# Side-chain replacements in a minibinder for molybdopterin synthase

The target was the catalytic subunit of molybdopterin synthase from Alphaproteobacteria. All structures here were computed, and every change in binding is a prediction rather than a measurement.

Target sequence: MIRIQTEPLSPGEWLETFSRDRETTGAVASFTGLTRGGAGIERLVLDAYPGFTETVMEGIEAEARDRFEVQDVLAVHRWGPIGVGEPIIFVAVAAAHRRAAFEACDFLMDQFKVRAPFWKKEEGPDGVRWVEPRLQDHDDLARWAPGTL

Starting design: MSEKEFKKIFKEIKEIIKEYEKEGKTFYEVFEAIEKKFSRKELLDFFEKFLKKIGQEELYNLVKEVKKENKKEKSKKFIMYFLWFLVYHYLQ

Predicted complex (target, then binder):
Amino acid sequence: MIRIQTEPLSPGEWLETFSRDRETTGAVASFTGLTRGGAGIERLVLDAYPGFTETVMEGIEAEARDRFEVQDVLAVHRWGPIGVGEPIIFVAVAAAHRRAAFEACDFLMDQFKVRAPFWKKEEGPDGVRWVEPRLQDHDDLARWAPGTL
Amino acid sequence: MSEKEFKKIFKEIKEIIKEYEKEGKTFYEVFEAIEKKFSRKELLDFFEKFLKKIGQEELYNLVKEVKKENKKEKSKKFIMYFLWFLVYHYLQ
Repeated sequence: MIRIQTEPLSPGEWLETFSRDRETTGAVASFTGLTRGGAGIERLVLDAYPGFTETVMEGIEAEARDRFEVQDVLAVHRWGPIGVGEPIIFVAVAAAHRRAAFEACDFLMDQFKVRAPFWKKEEGPDGVRWVEPRLQDHDDLARWAPGTL
Repeated sequence: MSEKEFKKIFKEIKEIIKEYEKEGKTFYEVFEAIEKKFSRKELLDFFEKFLKKIGQEELYNLVKEVKKENKKEKSKKFIMYFLWFLVYHYLQ
């Protein structure tokens, strides 16, 4: 399941609920991404396009399911204003074996960081401005590189 | 939109993306260059045909709604998000 929301995330609660009552699952791997501070930035503002953003993220989930032997996926990405130290993304993967759970979780995070469409904005004295995406996450994508587009 | 026109626009968009990537330009600079070269109508017609060709039904229905509403702000938002999709899901 893919969700986006403006409300705070509940990673601990979701991990417990996601892990419960599974009969054939041998591993659950999860990741919680936090908003980092720095350079005078007190909060991040993310713009998303409801309907569009989830559809693109669902395509990434389908790639993970095609590549790894996973039984279930939960990914919740926050958008709107997000404070420093607050969770911004939670991903959980259930699989029969730990390697598939960890690798799919790591794959999803590498893909979501670059390919999930969220636009960063900074709040400053002159209002909101776009933060230009950087190419530094391309090396993480290269680990999982497809043949061609 | 004709097949010939579609192929021409696609080629030109790919050339802009490739040139700007080579120069280390940002994604927003790519978006601005494409908006200077093509009208919103041309871009939305191109996106509609592209999405139909690749069978992406959800986004295809969305672009049709954006075209019907015909509002500058919503069209610009769709173009920005579609270019993200094109670059990181199709042209990489």

The starting design, a helical minibinder of 92 residues, met the target mainly through helix 5. On that helix, Lys77 formed a salt bridge with target Asp47, and Tyr81 lay among target Ala48, Tyr49, Phe52, Pro117 and Trp119. Further along, binder Trp84, Tyr88 and His89 gathered around target Arg115. Binder helix 4 covered target Tyr49, Phe52 and Thr55, while helix 2 reached target Trp119 and Trp130.

Each trial was compared with the reference, meaning the best design so far. All replacements were in the binder.

## Trial 1

Tyr81Trp was predicted to be strongly deleterious. In helix 5, the tyrosine had hydrogen bonded to target Asp47 and to the backbone of Asp47 and Ala48. Tryptophan kept the packing and also reached target Phe118, but made none of those bonds. Binder Lys77 lost its salt bridge and backbone hydrogen bond too. The larger ring, with no hydroxyl, probably disturbed this polar network.

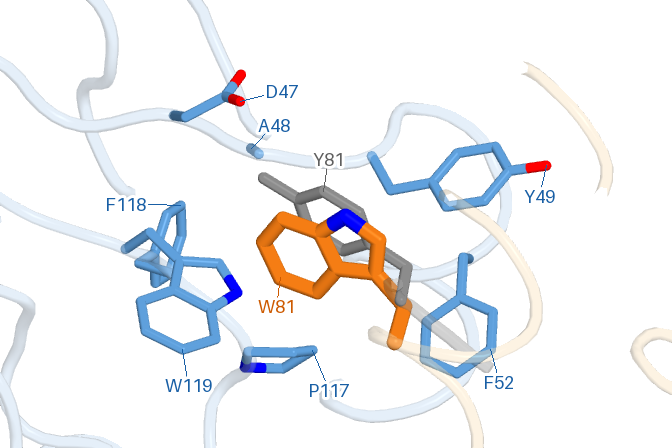
Tyr81Trp near target Asp47, Tyr49, Phe52 and Trp119, with the old side chain gray, the new one orange and target residues blue. Each close-up shows one of several predicted models, with close polar atoms joined by dashes; the discussion ignores those that don't recur across predictions.

## Trial 2

Together, Tyr28Lys, Lys77Arg and Gln92Glu were predicted to be highly deleterious. Position 28 in helix 2 gave up its packing on target Trp130, and Arg77 retained none of the lysine's contacts with target Asp47, Ala48 and Tyr49. The terminal residue, which had only grazed target His138, also had no stable partner. The damage could not be assigned to any one replacement.

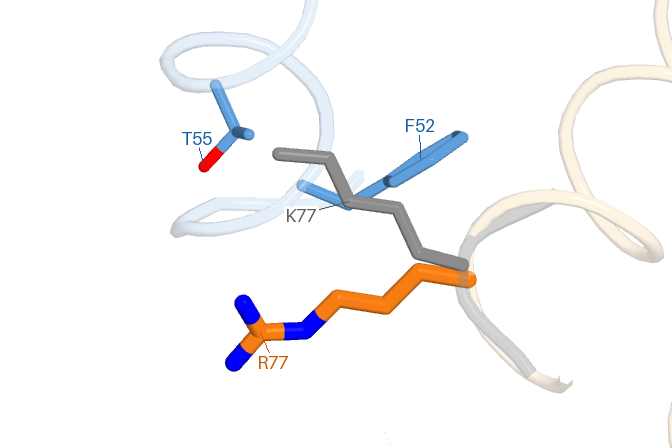
Lys77Arg with target Phe52 and Thr55, the old binder superimposed on the new pose.

## Trial 3

For Tyr81Glu, Phe82Tyr and Tyr88Phe, all in helix 5, the predicted effect was severely deleterious. The variant could not be placed reliably on the target, so its contacts were unknown. In the reference, Phe82 had rested on target Phe52, and Tyr88 on target Val114, Arg115 and His138. Glutamate at 81 would put a negative charge among hydrophobic groups and near target Asp47, a plausible but untested cause.

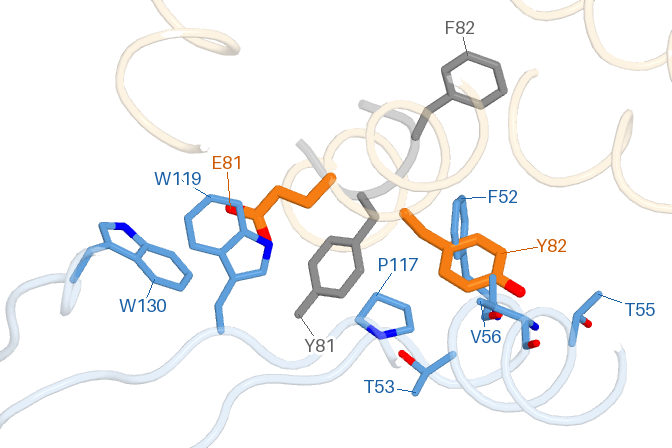
Tyr81Glu and Phe82Tyr, overlaid on the reference pose, near target Phe52, Pro117 and Trp119.

## Trial 4

Lys77Met alone was predicted to be strongly deleterious. No dependable pose emerged. Methionine resembles the hydrocarbon stem of lysine, which had lain against target Tyr49, but lacks the amino group that bonded to target Asp47 and the Ala48 backbone. Those polar interactions therefore seemed important for seating helix 5.

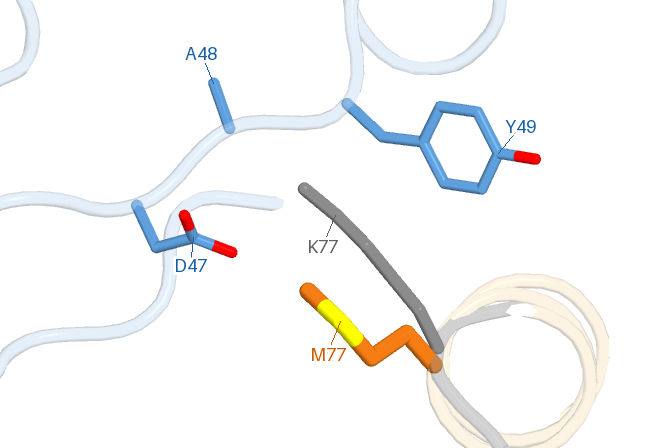
Lys77Met, overlaid on the reference pose, beside target Asp47, Ala48 and Tyr49.

## Trial 5

With Phe78Val, the prediction was a large deleterious change. The phenylalanine in helix 5 had spanned target Tyr49 and Phe52, whereas the short valine reached only Tyr49. Binder Trp84 also lost its hydrogen bond to the backbone of target Val114. In this design, the ring may have helped hold the helix in position.

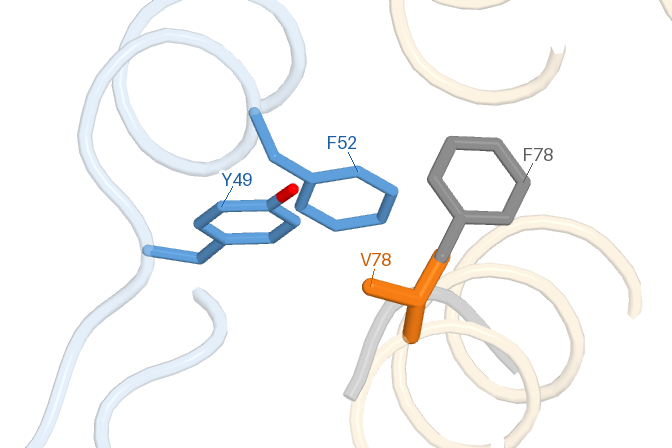
Phe78Val beside target Tyr49 and Phe52.

## Trial 6

The combination of Tyr28Asn, Tyr81His and Tyr88Phe was predicted to be deleterious. Asn28 exchanged packing on target Trp130 for a hydrogen bond to target Glu132, and Phe88 kept the tyrosine's contacts. His81 stayed against target Tyr49, Phe52, Pro117 and Trp119 but made no hydrogen bonds to Asp47 or Ala48. That loss echoed trial 1 and may have outweighed new contacts from binder Glu21 and Gly24, although it was not isolated.

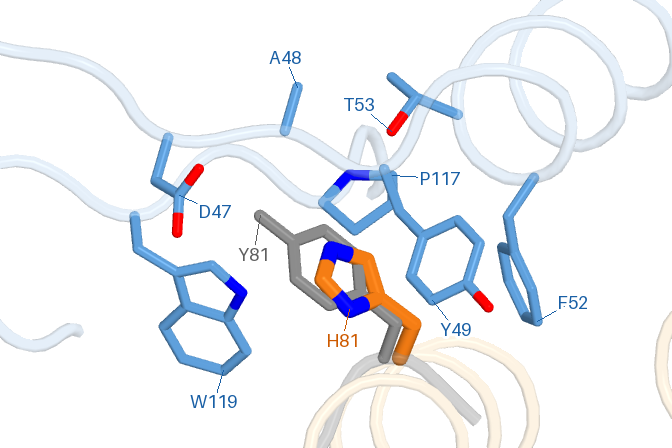
Tyr81His among target Asp47, Ala48, Tyr49, Phe52, Pro117 and Trp119.

## Trial 7

His89Thr was predicted to be beneficial. Near the end of helix 5, histidine had packed on target Val56, Ile60 and Arg115 and hydrogen bonded to both the backbone and side chain of Arg115. Threonine kept only the packing on Arg115 and the side-chain bond. A small hydroxyl-bearing residue may sit more comfortably beside arginine, but the contacts alone did not explain the gain. This variant became the reference.

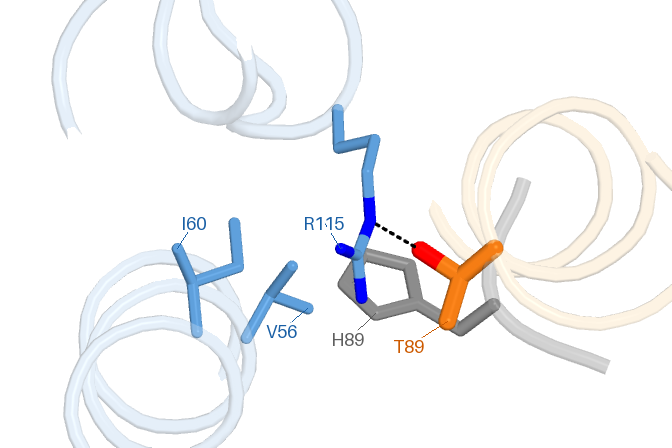
His89Thr near target Val56, Ile60 and Arg115.

## Trial 8

Glu58Lys, Met80Arg and Phe82Ile were jointly predicted to be beneficial. In helix 4, the binder's Glu58 had only brushed target Thr55. Lysine packed on that residue and formed a salt bridge with the target's own Glu58, turning a pair of like charges into a complementary one. In helix 5, Arg80 kept the contact with target Trp119 but not Trp130, and Ile82 remained on target Phe52.

The salt bridge was an attractive explanation, though no variant tested it separately. All three replacements joined Thr89 in the new reference.

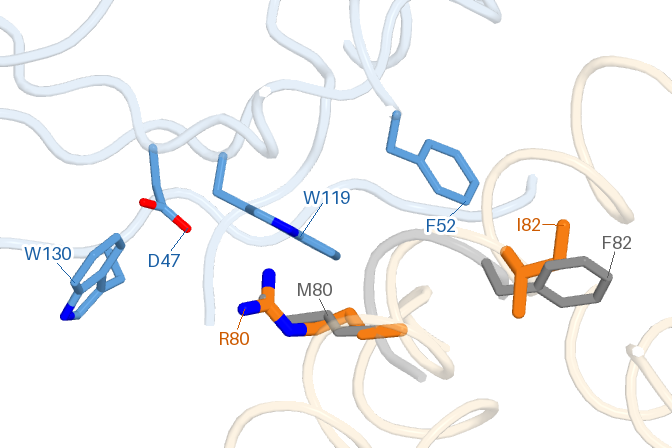
Met80Arg and Phe82Ile with target Asp47, Phe52, Trp119 and Trp130.

## Trial 9

A deleterious effect was predicted for Glu21Asp, Lys77Arg and Gln92Glu. Asp21 in helix 1 still packed on target Leu135, and position 92 had no lasting contact before or after. Unlike in trial 2, Arg77 reproduced the lysine's salt bridge, backbone hydrogen bond and packing. The contacts offered no explanation for the decline.

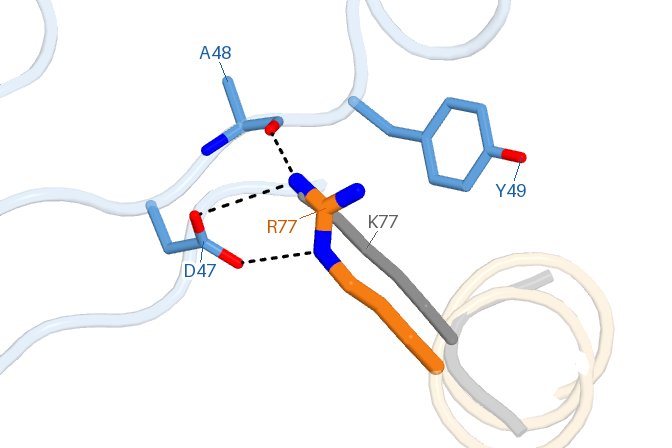
Lys77Arg beside target Asp47, Ala48 and Tyr49.

## Trial 10

Leu59Ile was predicted to be deleterious. From helix 4, both side chains packed on target Phe52 and Thr55, so no lost partner accounted for the result. Isoleucine branches closer to the backbone and is somewhat less favorable in helices, which might have mattered in these surroundings.

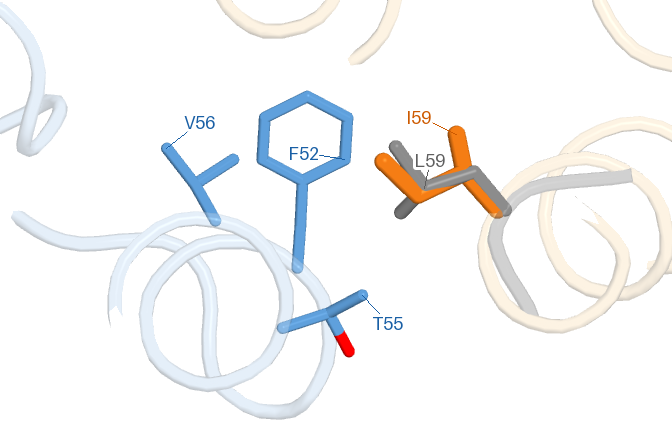
Leu59Ile against target Phe52, Thr55 and Val56.

## Trial 11

Combined, Leu59Ile, Leu62Ile and Phe78Val were predicted to be neutral. Both helix 4 isoleucines kept the leucines' partners, with Ile62 lying on target Tyr49 and Phe52. Val78 again fell short of target Phe52, and binder Phe85 lost that contact too.

Two of these replacements had been predicted to be deleterious alone, Phe78Val in an earlier reference. Their effects thus seemed to depend on neighboring side chains, though the contacts revealed no compensation. The reference was unchanged.

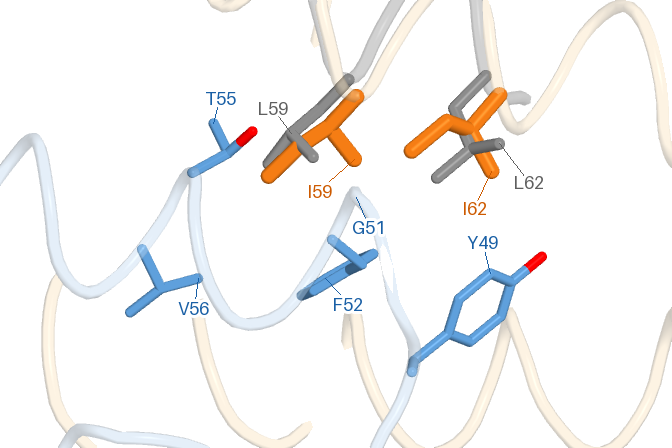
Leu59Ile and Leu62Ile near target Tyr49, Phe52, Thr55 and Val56.

## Trial 12

Lys25Glu, Tyr28Leu and Trp84Ile were predicted to be strongly deleterious as a set. Loop residue 25 lost its backbone hydrogen bond with target Leu135, and position 28 came off target Trp119. In helix 5, Trp84 had packed on target Pro117 and Pro133 and bonded to the Arg115 backbone, while isoleucine touched only Trp119. Binder Thr89 lost its bond to Arg115 as well. Removing the broad indole ring and its NH donor probably contributed, but the other replacements also cost contacts.

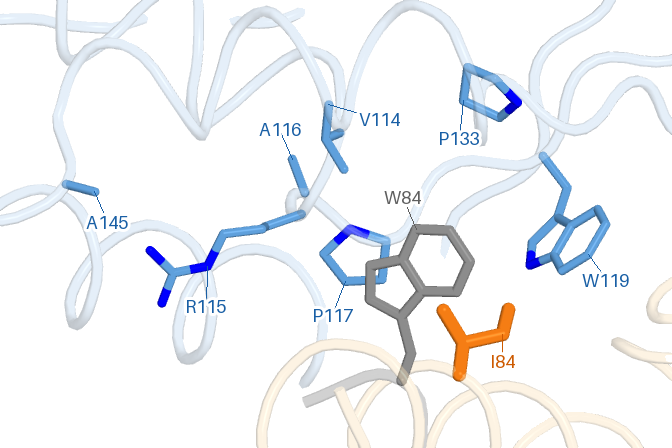
Trp84Ile among target Arg115, Pro117, Trp119 and Pro133.

## Trial 13

The prediction for Val30Phe, Val66Tyr and Lys77His was sharply deleterious. The new rings added no partners: Phe30 stayed on target Leu135, and Tyr66 only skimmed target Tyr49. His77 hydrogen bonded to target Asp47 but lacked the salt bridge and the bond to the Ala48 backbone. Binder Tyr81 and Trp84 also lost hydrogen bonds, and Phe78 left target Phe52. Histidine, shorter and mostly uncharged, may have been a poor substitute for lysine.

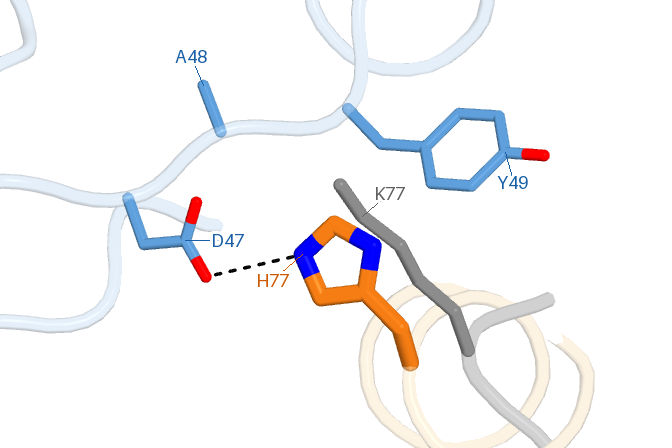
Lys77His beside target Asp47, Ala48 and Tyr49.

## Trial 14

Leu59Glu, Lys77Met and Val87Tyr were predicted to have a large deleterious effect. Glu59 still lay on target Phe52 and Thr55, bringing a charge to a largely nonpolar patch. Tyr87 found no stable partner, where valine had grazed target Leu135. Met77 kept only the packing on target Tyr49, and binder Tyr81 lost its bond to the Asp47 side chain. This agreed with trial 4, though Glu59 may have added to the penalty.

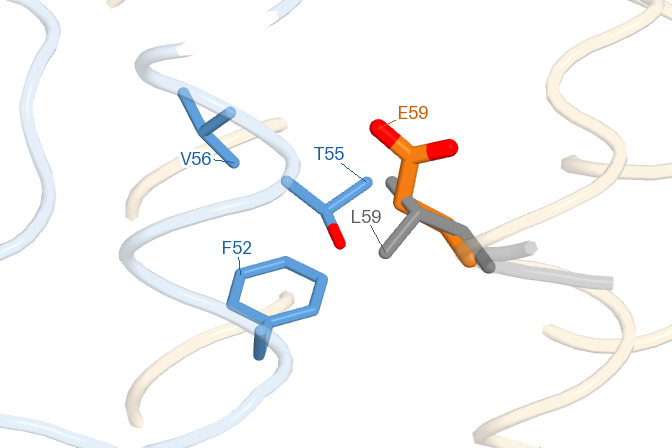
Leu59Glu against target Phe52, Thr55 and Val56.

## Trial 15

On its own, Glu21Asp was predicted to be neutral. The shorter acid in helix 1 kept both the charge and the packing on target Leu135. This suggested that the decline in trial 9 owed more to Lys77Arg, Gln92Glu or their combination. The reference kept Glu21.

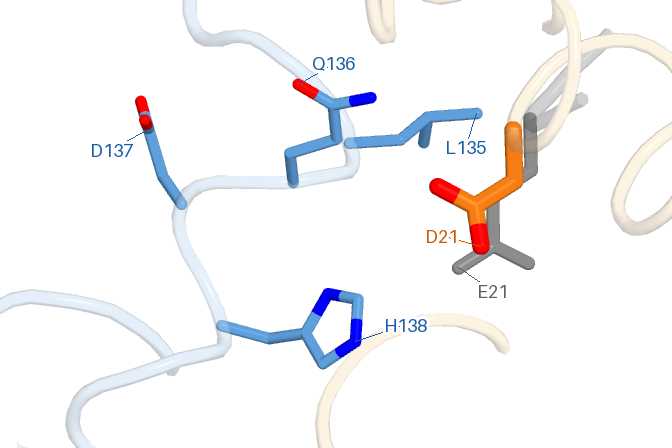
Glu21Asp near target Leu135, Gln136, Asp137 and His138.

## Trial 16

Tyr20Met was predicted to be essentially neutral. Both side chains made only glancing contact with target Leu135 from helix 1, so the ring probably contributed little to the interface. The replacement was not carried forward.

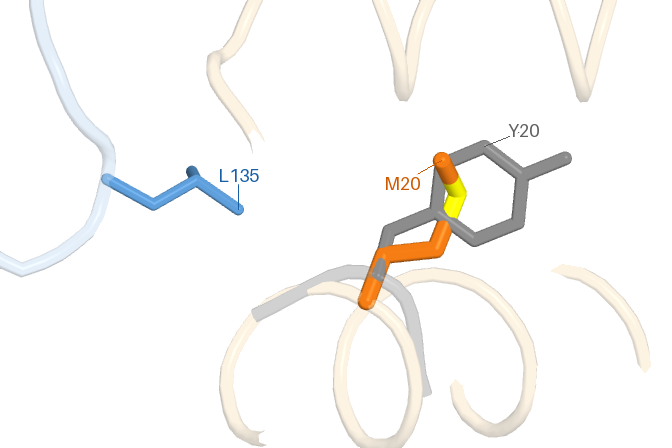
Tyr20Met near target Leu135.

## The final design

The best design was the variant from trial 8, carrying Glu58Lys, Met80Arg, Phe82Ile and His89Thr. It was predicted to bind far better than the starting design, and its interface was modelled with confidence.

Final design: MSEKEFKKIFKEIKEIIKEYEKEGKTFYEVFEAIEKKFSRKELLDFFEKFLKKIGQEKLYNLVKEVKKENKKEKSKKFIRYILWFLVYTYLQ

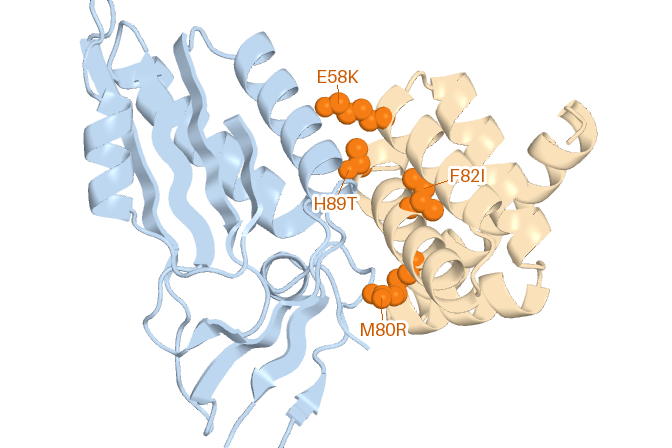
The final complex, with the target pale blue, the binder pale orange and the side chains that differ from the start as orange spheres.

## What this target wants from a binder

The predictions favored a helix that paired hydrophobic packing with well-placed polar groups. The clearest preferences were Lys77 and Tyr81, both directed at target Asp47 and the nearby backbone. Lysine supplied a positive charge, while tyrosine supplied a hydroxyl and a ring that fitted among target Tyr49, Phe52, Pro117 and Trp119. Every variant that replaced either was predicted to be deleterious, although most carried other changes too.

Over target Tyr49 and Phe52, the favored designs had nonpolar residues at binder positions 59, 62, 78, 82 and 85. Leu59 and Phe78 were the safer choices, since alternatives were tolerated only in combination. Around target Arg115, the predictions favored the small, polar Thr89 and, less directly, Trp84 with its backbone hydrogen bond. Lys58 opposite target Glu58 was favored as part of a set with Arg80 and Ile82, while peripheral positions 20 and 21 tolerated the replacements tested alone.

The predictions argued against removing the charge at 77, changing the ring or losing the hydroxyl at 81, and, more tentatively, shrinking Trp84 or placing acids against the hydrophobic patch.